# Substitutions in a minibinder for uroporphyrin-III C-methyltransferase

The target was uroporphyrin-III C-methyltransferase from the Terrabacteria group.

Target sequence: MTTIKLARIYTQVGDQGGYRILVDRLWPRGISKANAHLDWWCKEVAPSPDLRKWFNHTAEKYPGFVARYQAELAANPAYQELKARVQAQLSVQDVILLFGAKDERHNQAVVLKACLVRDLGLPTSTTAG

Starting binder sequence: SREEKMAEYEKIIDRFLKEVGVSEEKADEIFSAIAEEDEEYFDYFLENGEEALVEKIRELVRQ

Predicted complex (target, then binder):
């Protein structure tokens, strides 16, 4: 059974299996493309620059960030493209959403995974990594 | 080797952006734009050297 996993790009450099999608808007400093081993840099799905700047990795702002980012995704054609690609890849392999943020619980990739699980009708009993 | 040249290339970009004194936010955006077309900029560096690479990147700084 394939699943959507989350991983911090700085701690999982290189090929770790599965279809690897970076969901940051900006390329992570200190990681070469050769070492990242990405299948897709889907930067267009990342939070808007204004939203990211407002949030600034501030855990207290996370509930507001979730609501605002979900609204952005609802209007973002790139989210539809991400959704289609993830659905196709889950038929053959795990999908890894990669992010750079240090806070692994309060970031955009967590929101994206929740949206994808809901929108693709995926099982919710699977423990996320 | 190509790997050694890639590491040198990345250090040149980082050093130049720090030396020009753009904001960290601007530097991150410029670096990301270069990374998006990395093969073009890297091949230019290999063919023309550090000074030429820096001049090519300077155009991005002024945008």
């Amino acid at each position: 059974m394939t699943t959507i996993k989350l991983a911090r790009i700085y701690t999982q450099v290189g090929d770790q299996g599965g279809y690897r999608i970076l969901v940051d808007r900006l390329w992570p400093r200190g990681i070469s493309k050769a070492n990242a081993h990405l299948d897709w840099w889907c930067k267009e799905v990342a939070p808007s620059p204004d939203l990211r700047k407002w949030f600034n990795h501030t855990a207290e702002k996370y509930p507001g960030f979730v609501a605002r980012y979900q609204a952005e995704l609802a209007a973002n054609p790139a989210y539809q493209e991400l959704k289609a690609r993830v659905q196709a890849q889950l038929s053959v392999q795990d999908v890894i959403l990669l992010f750079g943020a240090k806070d692994e619980r309060h970031n955009q990739a967590v929101v994206l995974k929740a949206c994808l699980v809901r929108d693709l009708g995926l099982p919710t009993s699977t423990t996320a990594g | 080797s190509r790997e050694e040249k890639m590491a040198e290339y990345e250090k040149i970009i980082d050093r130049f952006l720090k030396e020009v004194g753009v904001s960290e936010e601007k530097a991150d955006e410029i670096f990301s734009a270069i990374a998006e077309e990395d093969e073009e900029y890297f091949d230019y560096f290999l063919e023309n050297g550090e000074e030429a690479l820096v001049e090519k990147i300077r155009e991005l700084v002024r945008q």

Nothing here was measured; every structure and outcome is a computed prediction.

## 1. E25D/A27K/F31Y/A35M

With E25D/A27K/F31Y/A35M introduced into its second helix, the binder's predicted affinity rose. F31 had lain against target R29; tyrosine also reached target W27 and P28 and hydrogen-bonded to the I31 backbone. M35 kept alanine's contact with target W27 and backbone hydrogen bond to K33, while its longer side chain added packing against target S32 and K33. D25 gave up a salt bridge to target K53, and position 27 still only grazed target R29. Fuller coverage of the target loop probably helped, although no substitution was isolated. This mutant became the current lead.

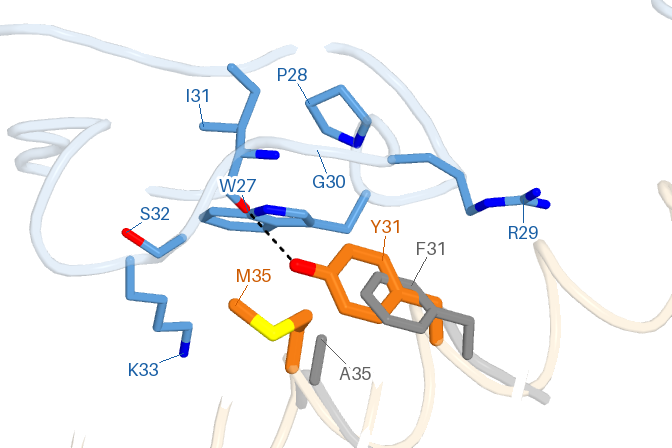
Binder substitutions A35M and F31Y, old side chains gray and new ones orange, with target residues W27 through K33 in blue. Throughout, dashed lines are the polar contacts of just the one model drawn; the discussion ignores those that don't recur across predictions.

## 2. Y31N

When Y31N was modeled, the complex was stabilized. Asparagine surrendered the ring's packing against target W27 and P28 and the bond to I31, but stayed against target R29 and hydrogen-bonded to the W27 backbone. A compact amide apparently suited this exposed main chain better than a bulky ring. N31 was carried forward.

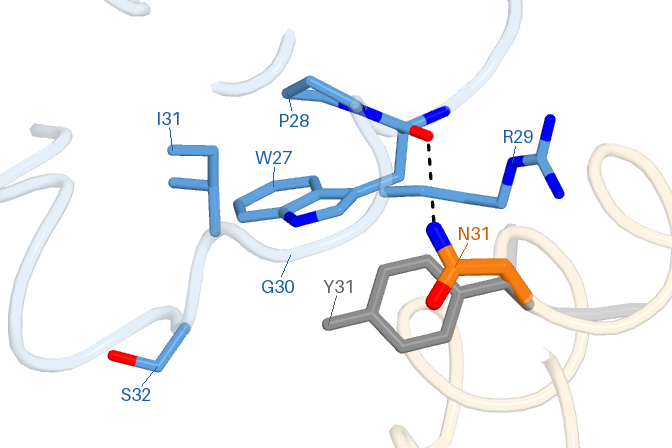
Y31N beside target residues W27 through S32.

## 3. M6Y/E10F/S32T

M6Y/E10F/S32T was a winner for predicted binding, by a wide margin. In the first helix, M6 had lacked a stable partner, whereas Y6 rested on target S32 and A34 and hydrogen-bonded to the K33 backbone. E10 had met only target S32, while F10 covered G30, I31 and S32, where glycine lets a flat ring approach the main chain. In the second helix, T32 preserved serine's contacts with target L26 and the W27 backbone and, with an extra methyl group, reached W41. All three entered the current lead and shared the credit.

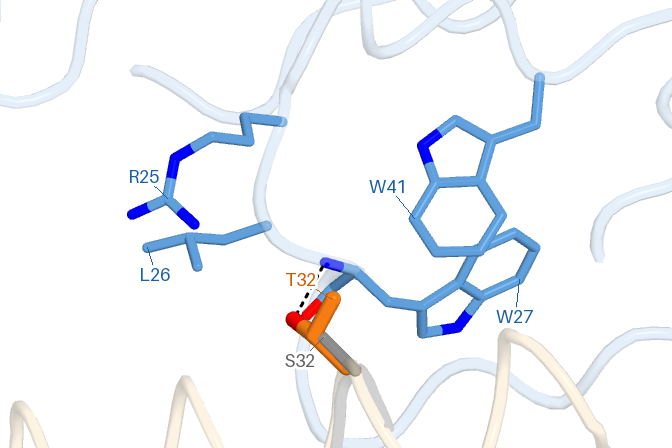
Binder S32T with target R25, L26, W27 and W41.

## 4. E24Q/D28E/N31D/T32I

With E24Q/D28E/N31D/T32I in the second helix, predicted affinity fell sharply. Positions 24 and 28 lost their salt bridges to target R29, which paired with binder D31 instead, while E28 turned to target R52. Neither D31 nor I32 bonded to the target W27 backbone. The binder shifted, loosening its Y6 and F10 contacts and bringing its E36 near the like-charged target E44. New salt bridges apparently could not replace the original polar network.

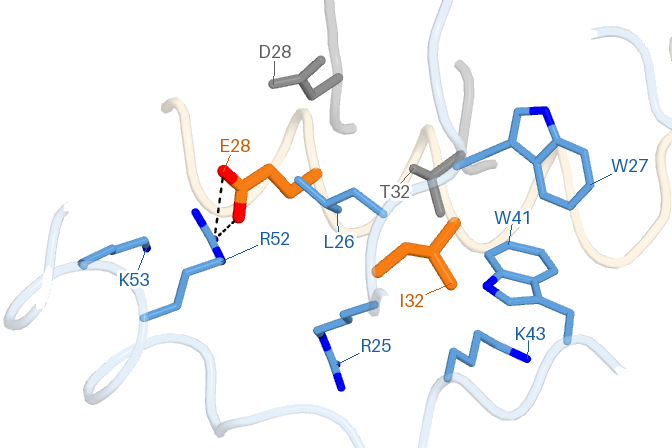
T32I and D28E with target residues including L26, W27, K43 and R52.

## 5. F10L/E24R/D38E

When F10L/E24R/D38E was modeled, the complex was strongly destabilized, and the binder could not be placed reliably. In the current lead, F10 covered target G30 through S32, E24 paired with target R29, and D38 touched target K33. Arginine at 24 may have repelled its position's former partner, but the individual effects were not separable here.

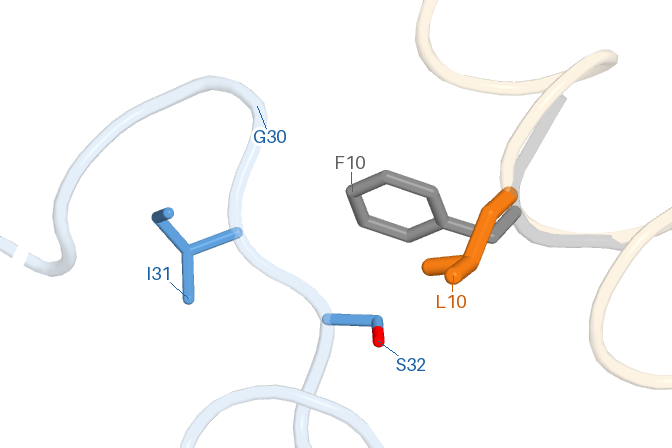
F10L, superimposed on the current lead's pose, with target G30, I31 and S32.

## 6. F10H/I13V/D43N

F10H/I13V/D43N counted as neutral for predicted binding. H10 retained phenylalanine's contact with target S32 but not those with G30 and I31. Binder positions 13 and 43 had no lasting target contact before or after. A smaller flat ring seemed tolerable, unless the other substitutions masked a cost. The current lead was kept.

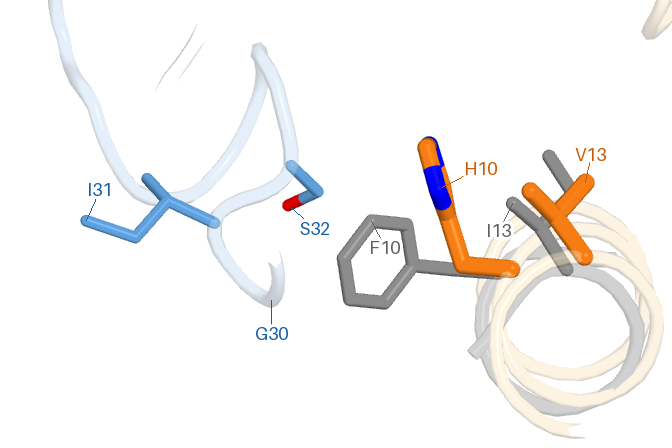
F10H and I13V with target G30, I31 and S32.

## 7. D38Q

With D38Q introduced into the second helix, computed affinity dropped steeply. Glutamine lay against target K33 as aspartate had, but binder Y6 lost its hold on target S32, A34 and the K33 backbone. A negative charge near the lysine may have helped seat this end of the interface, even without a salt bridge.

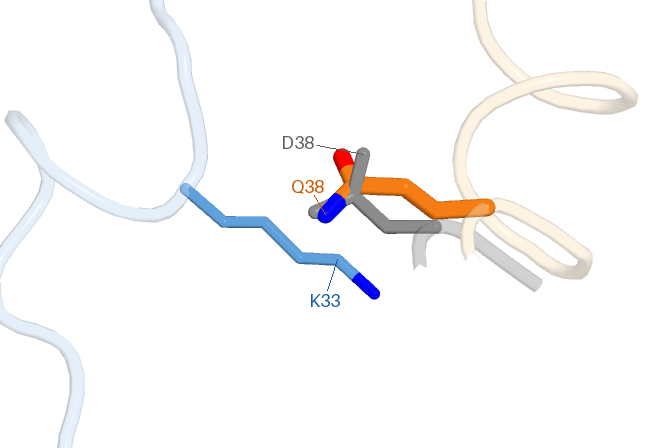
D38Q beside target K33.

## 8. E29Y

Modeling E29Y gave a much less stable complex. Glutamate at this second-helix position had no consistent partner, and tyrosine gained packing against target L26. Binder E24 and D25 also gained polar contacts with target R29 and R52, respectively. However, Y6 lost its bond to target K33 and contact with A34, and M35 no longer packed against that lysine. The local gains seemed to come at the expense of more valuable contacts.

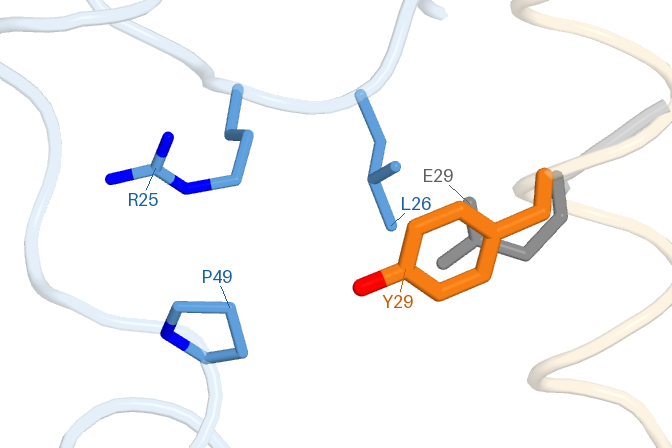
E29Y with target R25, L26 and P49.

## 9. N31D

N31D alone was a heavy loser for predicted binding, and no dependable bound arrangement emerged. N31 had touched target R29 and bonded to the W27 backbone. Aspartate has nearly the same shape, but its charged side chain cannot donate a hydrogen bond, which suggested that the neutral amide mattered.

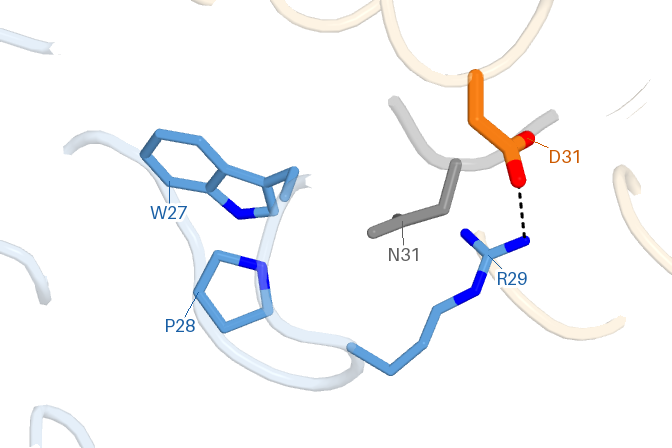
N31D with target W27, P28 and R29.

## 10. D14Q

With D14Q in the first helix, predicted affinity increased. Both side chains merely brushed target G30, so the contacts did not explain the gain. Q14 joined the current lead.

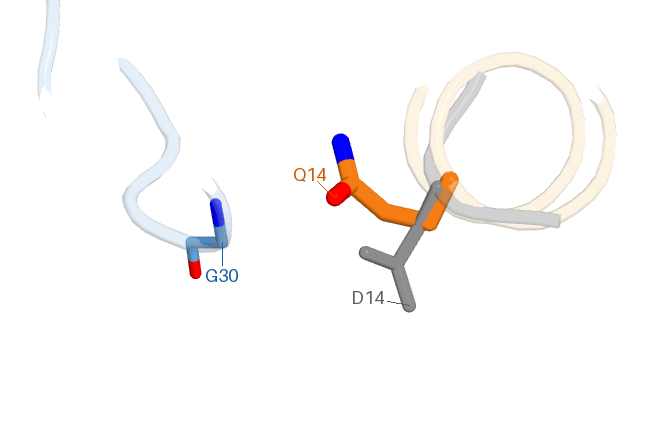
D14Q near target G30.

## 11. F10Y/D28I/E36R

When F10Y/D28I/E36R was modeled, the complex was greatly weakened and its geometry became uncertain. The substitutions removed the carboxylates that had paired D28 with target R29 and E36 with target K43, and added a hydroxyl to the ring over target G30 through S32. Lost charge complementarity was a plausible cause; Y10 could not be judged separately.

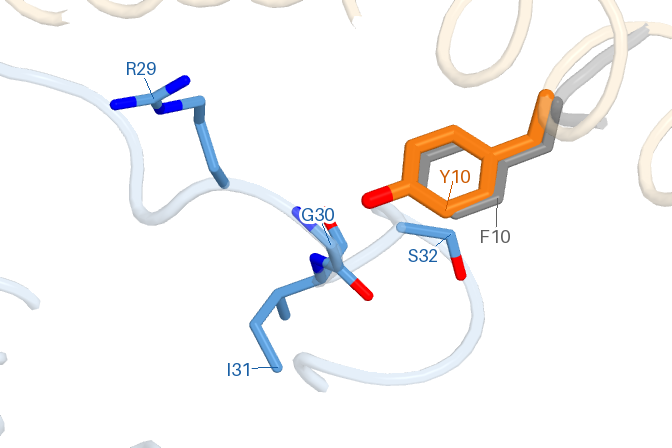
F10Y, overlaid on the current lead's pose, with target R29 through S32.

## 12. Y6V/Q14T/E29Y/M35Y

Y6V/Q14T/E29Y/M35Y lost decisively in predicted binding, leaving no trustworthy pose. Valine lacked the reach and hydroxyl of Y6, which had engaged target S32 through A34. A rigid ring at 35 may have fitted poorly where methionine had lain between target W27 and K33. Q14 had been peripheral, while E29Y had already proved costly alone.

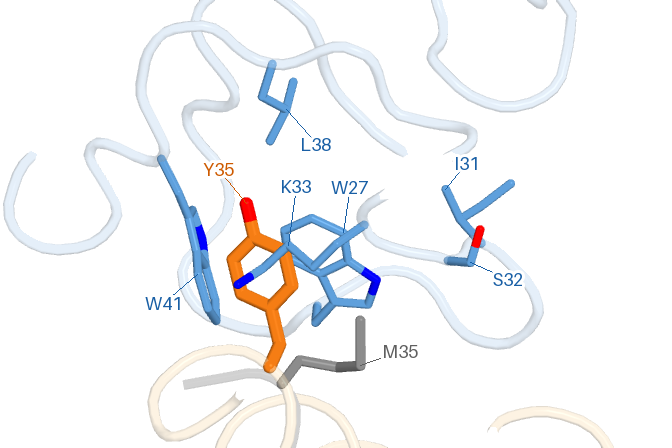
M35Y, placed on the current lead's pose, with target residues including W27, K33 and W41.

## 13. E29D

With E29D introduced, predicted affinity held steady. Glutamate had made no persistent contact, and aspartate only skimmed target L26. Unlike tyrosine, a shorter acid apparently left the interface undisturbed. It was not adopted.

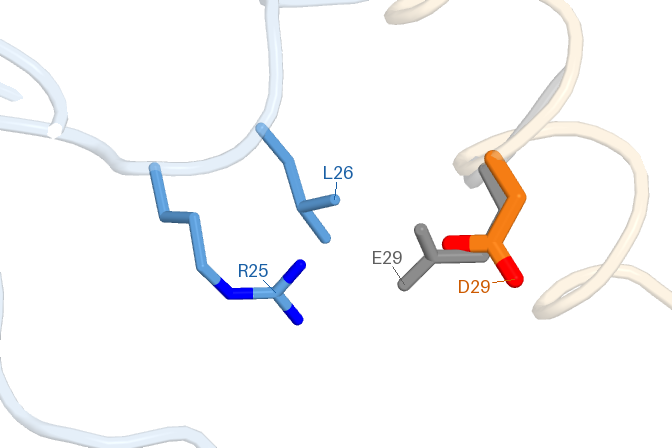
E29D near target R25 and L26.

## 14. Y6Q/E24R/E29Y/E36Q

When Y6Q/E24R/E29Y/E36Q was modeled, the complex was severely destabilized, with no well-defined binding mode. The mutant lacked the ring that had rested on target S32 and A34 and the acids that had linked binder positions 24 and 36 to target R29 and K43. Any of these losses could have compounded the cost of E29Y.

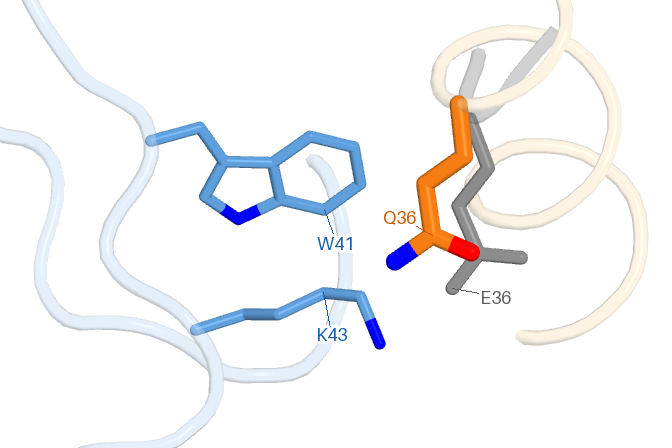
E36Q, superimposed on the current lead's pose, with target W41 and K43.

## 15. K27A

K27A, a return to the starting residue, was a draw for predicted binding. Lysine had leaned on target R29 from the second helix, bringing like charges together, whereas alanine hardly reached it. Lost packing and relieved repulsion may have canceled. The current lead retained K27.

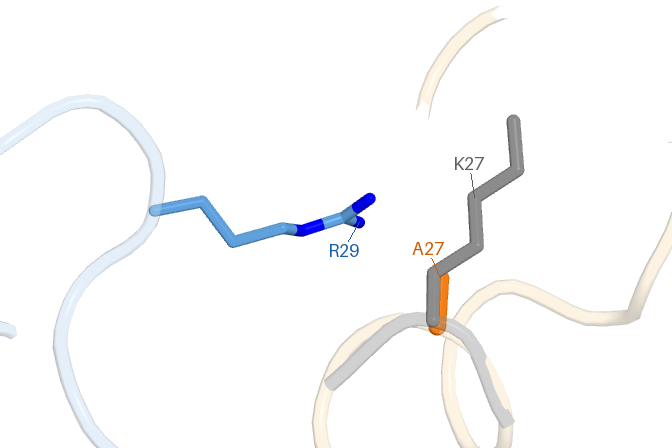
K27A beside target R29.

## 16. Y6E/F10W/K27E

With Y6E/F10W/K27E introduced, expected affinity fell greatly. E6 kept only a glancing contact with target A34, and W10 touched target I31 and S32 but no longer G30. Despite its complementary charge, E27 scarcely met target R29. Binder N31 also lost its contacts with target W27 and R29, suggesting that the loop no longer sat snugly against the helices.

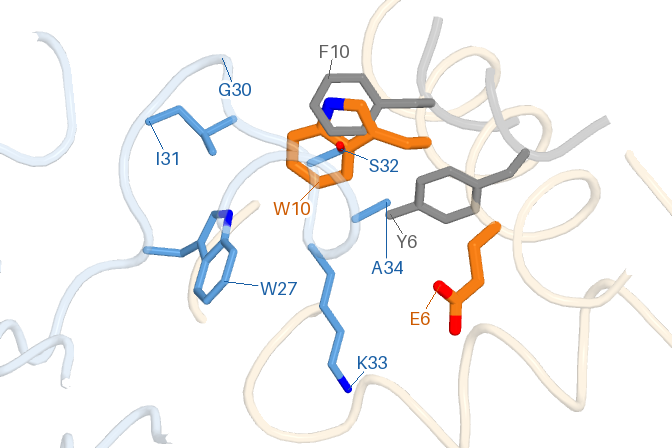
F10W and Y6E with target W27 and G30 through A34.

## 17. N31H

Modeling N31H destabilized the complex. Histidine remained against target R29 but lost the bond to the W27 backbone, and binder K27 left R29. New contacts, from binder E24 to target R29 and from M35 to target W41, did not compensate. Histidine can donate a hydrogen bond, so the difficulty was probably geometric.

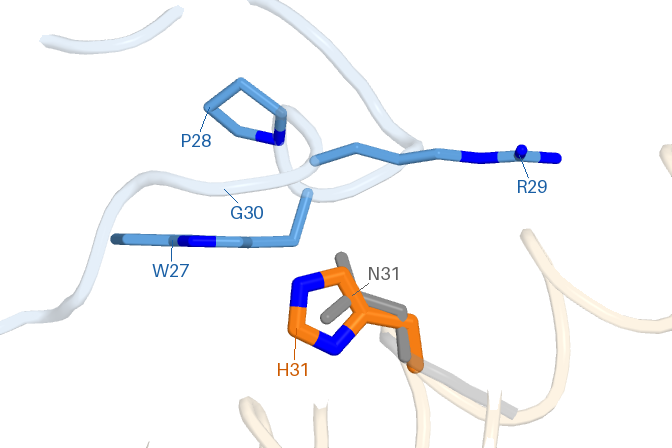
N31H with target W27 through G30.

## 18. F10L

F10L alone was a major loser for predicted binding. Leucine touched target S32 but not G30 or I31; binder Y6 also lost its bond to target K33, and M35 its contact with target S32. Histidine had been tolerated in mutant 6 with similarly reduced contact, so a flat shape may have mattered more than hydrophobicity.

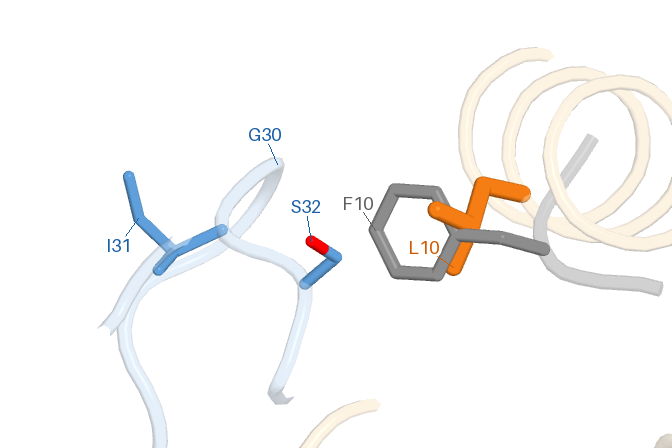
F10L with target G30, I31 and S32.

## 19. Y6F/F10M/E24D/E29I

With Y6F/F10M/E24D/E29I introduced, predicted affinity declined sharply, and the binder's placement was unresolved. F6 lacked the hydroxyl that had presumably bonded to the target K33 backbone, and M10 offered no ring to target G30 through S32. D24 shortened the acid facing target R29, while I29 put a branched hydrophobic group at a previously unengaged position. No single cause could be assigned.

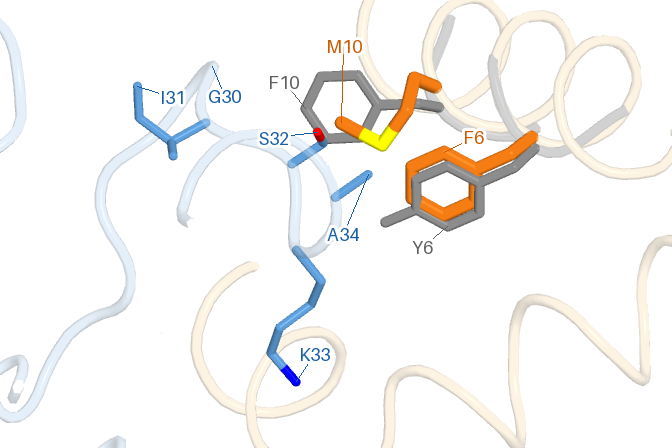
F10M and Y6F, overlaid on the current lead's pose, with target G30 through A34.

## The final design and what the predictions favored

The best design was mutant 10, carrying M6Y/E10F/D14Q/E25D/A27K/F31N/S32T/A35M. Its interface was modeled with confidence, and its predicted binding far exceeded that of the starting binder.

Final binder sequence: SREEKYAEYFKIIQRFLKEVGVSEDKKDEINTAIMEEDEEYFDYFLENGEEALVEKIRELVRQ

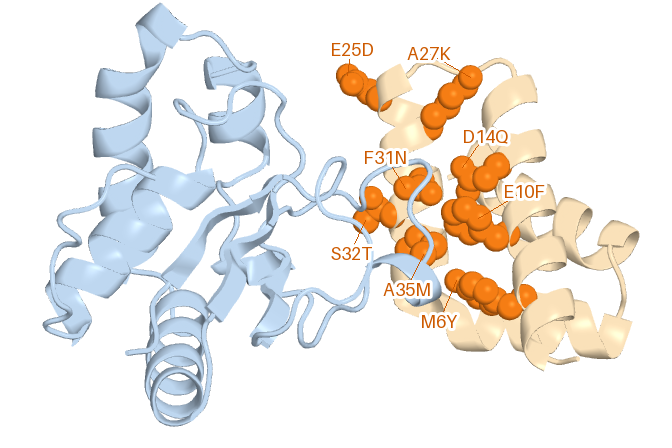
The final complex, with the target pale blue, the binder pale orange and side chains that differ from the start as orange spheres.

The predictions favored a binder that gripped target L26 through A34, largely along the main chain. On the first helix, this meant tyrosine at 6, bonded to the target K33 backbone, and a flat ring such as phenylalanine at 10. Glutamine was preferred to aspartate at 14, for unclear reasons. On the second helix, it meant asparagine at 31 and a small hydroxyl-bearing residue at 32, both bonded to the target W27 backbone, with flexible methionine at 35. Binder acids completed the site: 24 and 28 facing target R29, 36 facing K43, and 38 beside K33. Single substitutions supported the choices at 10, 14, 31 and 38; the others rested on contacts and combined mutants.

The models tolerated alanine at binder position 27 and aspartate at 29. They disfavored leucine at 10, tyrosine at 29, aspartate or a ring at 31, glutamine at 38, and combinations that removed the salt-bridging acids. Loss of the Y6 hydrogen bond repeatedly accompanied large predicted setbacks, even when new contacts formed elsewhere.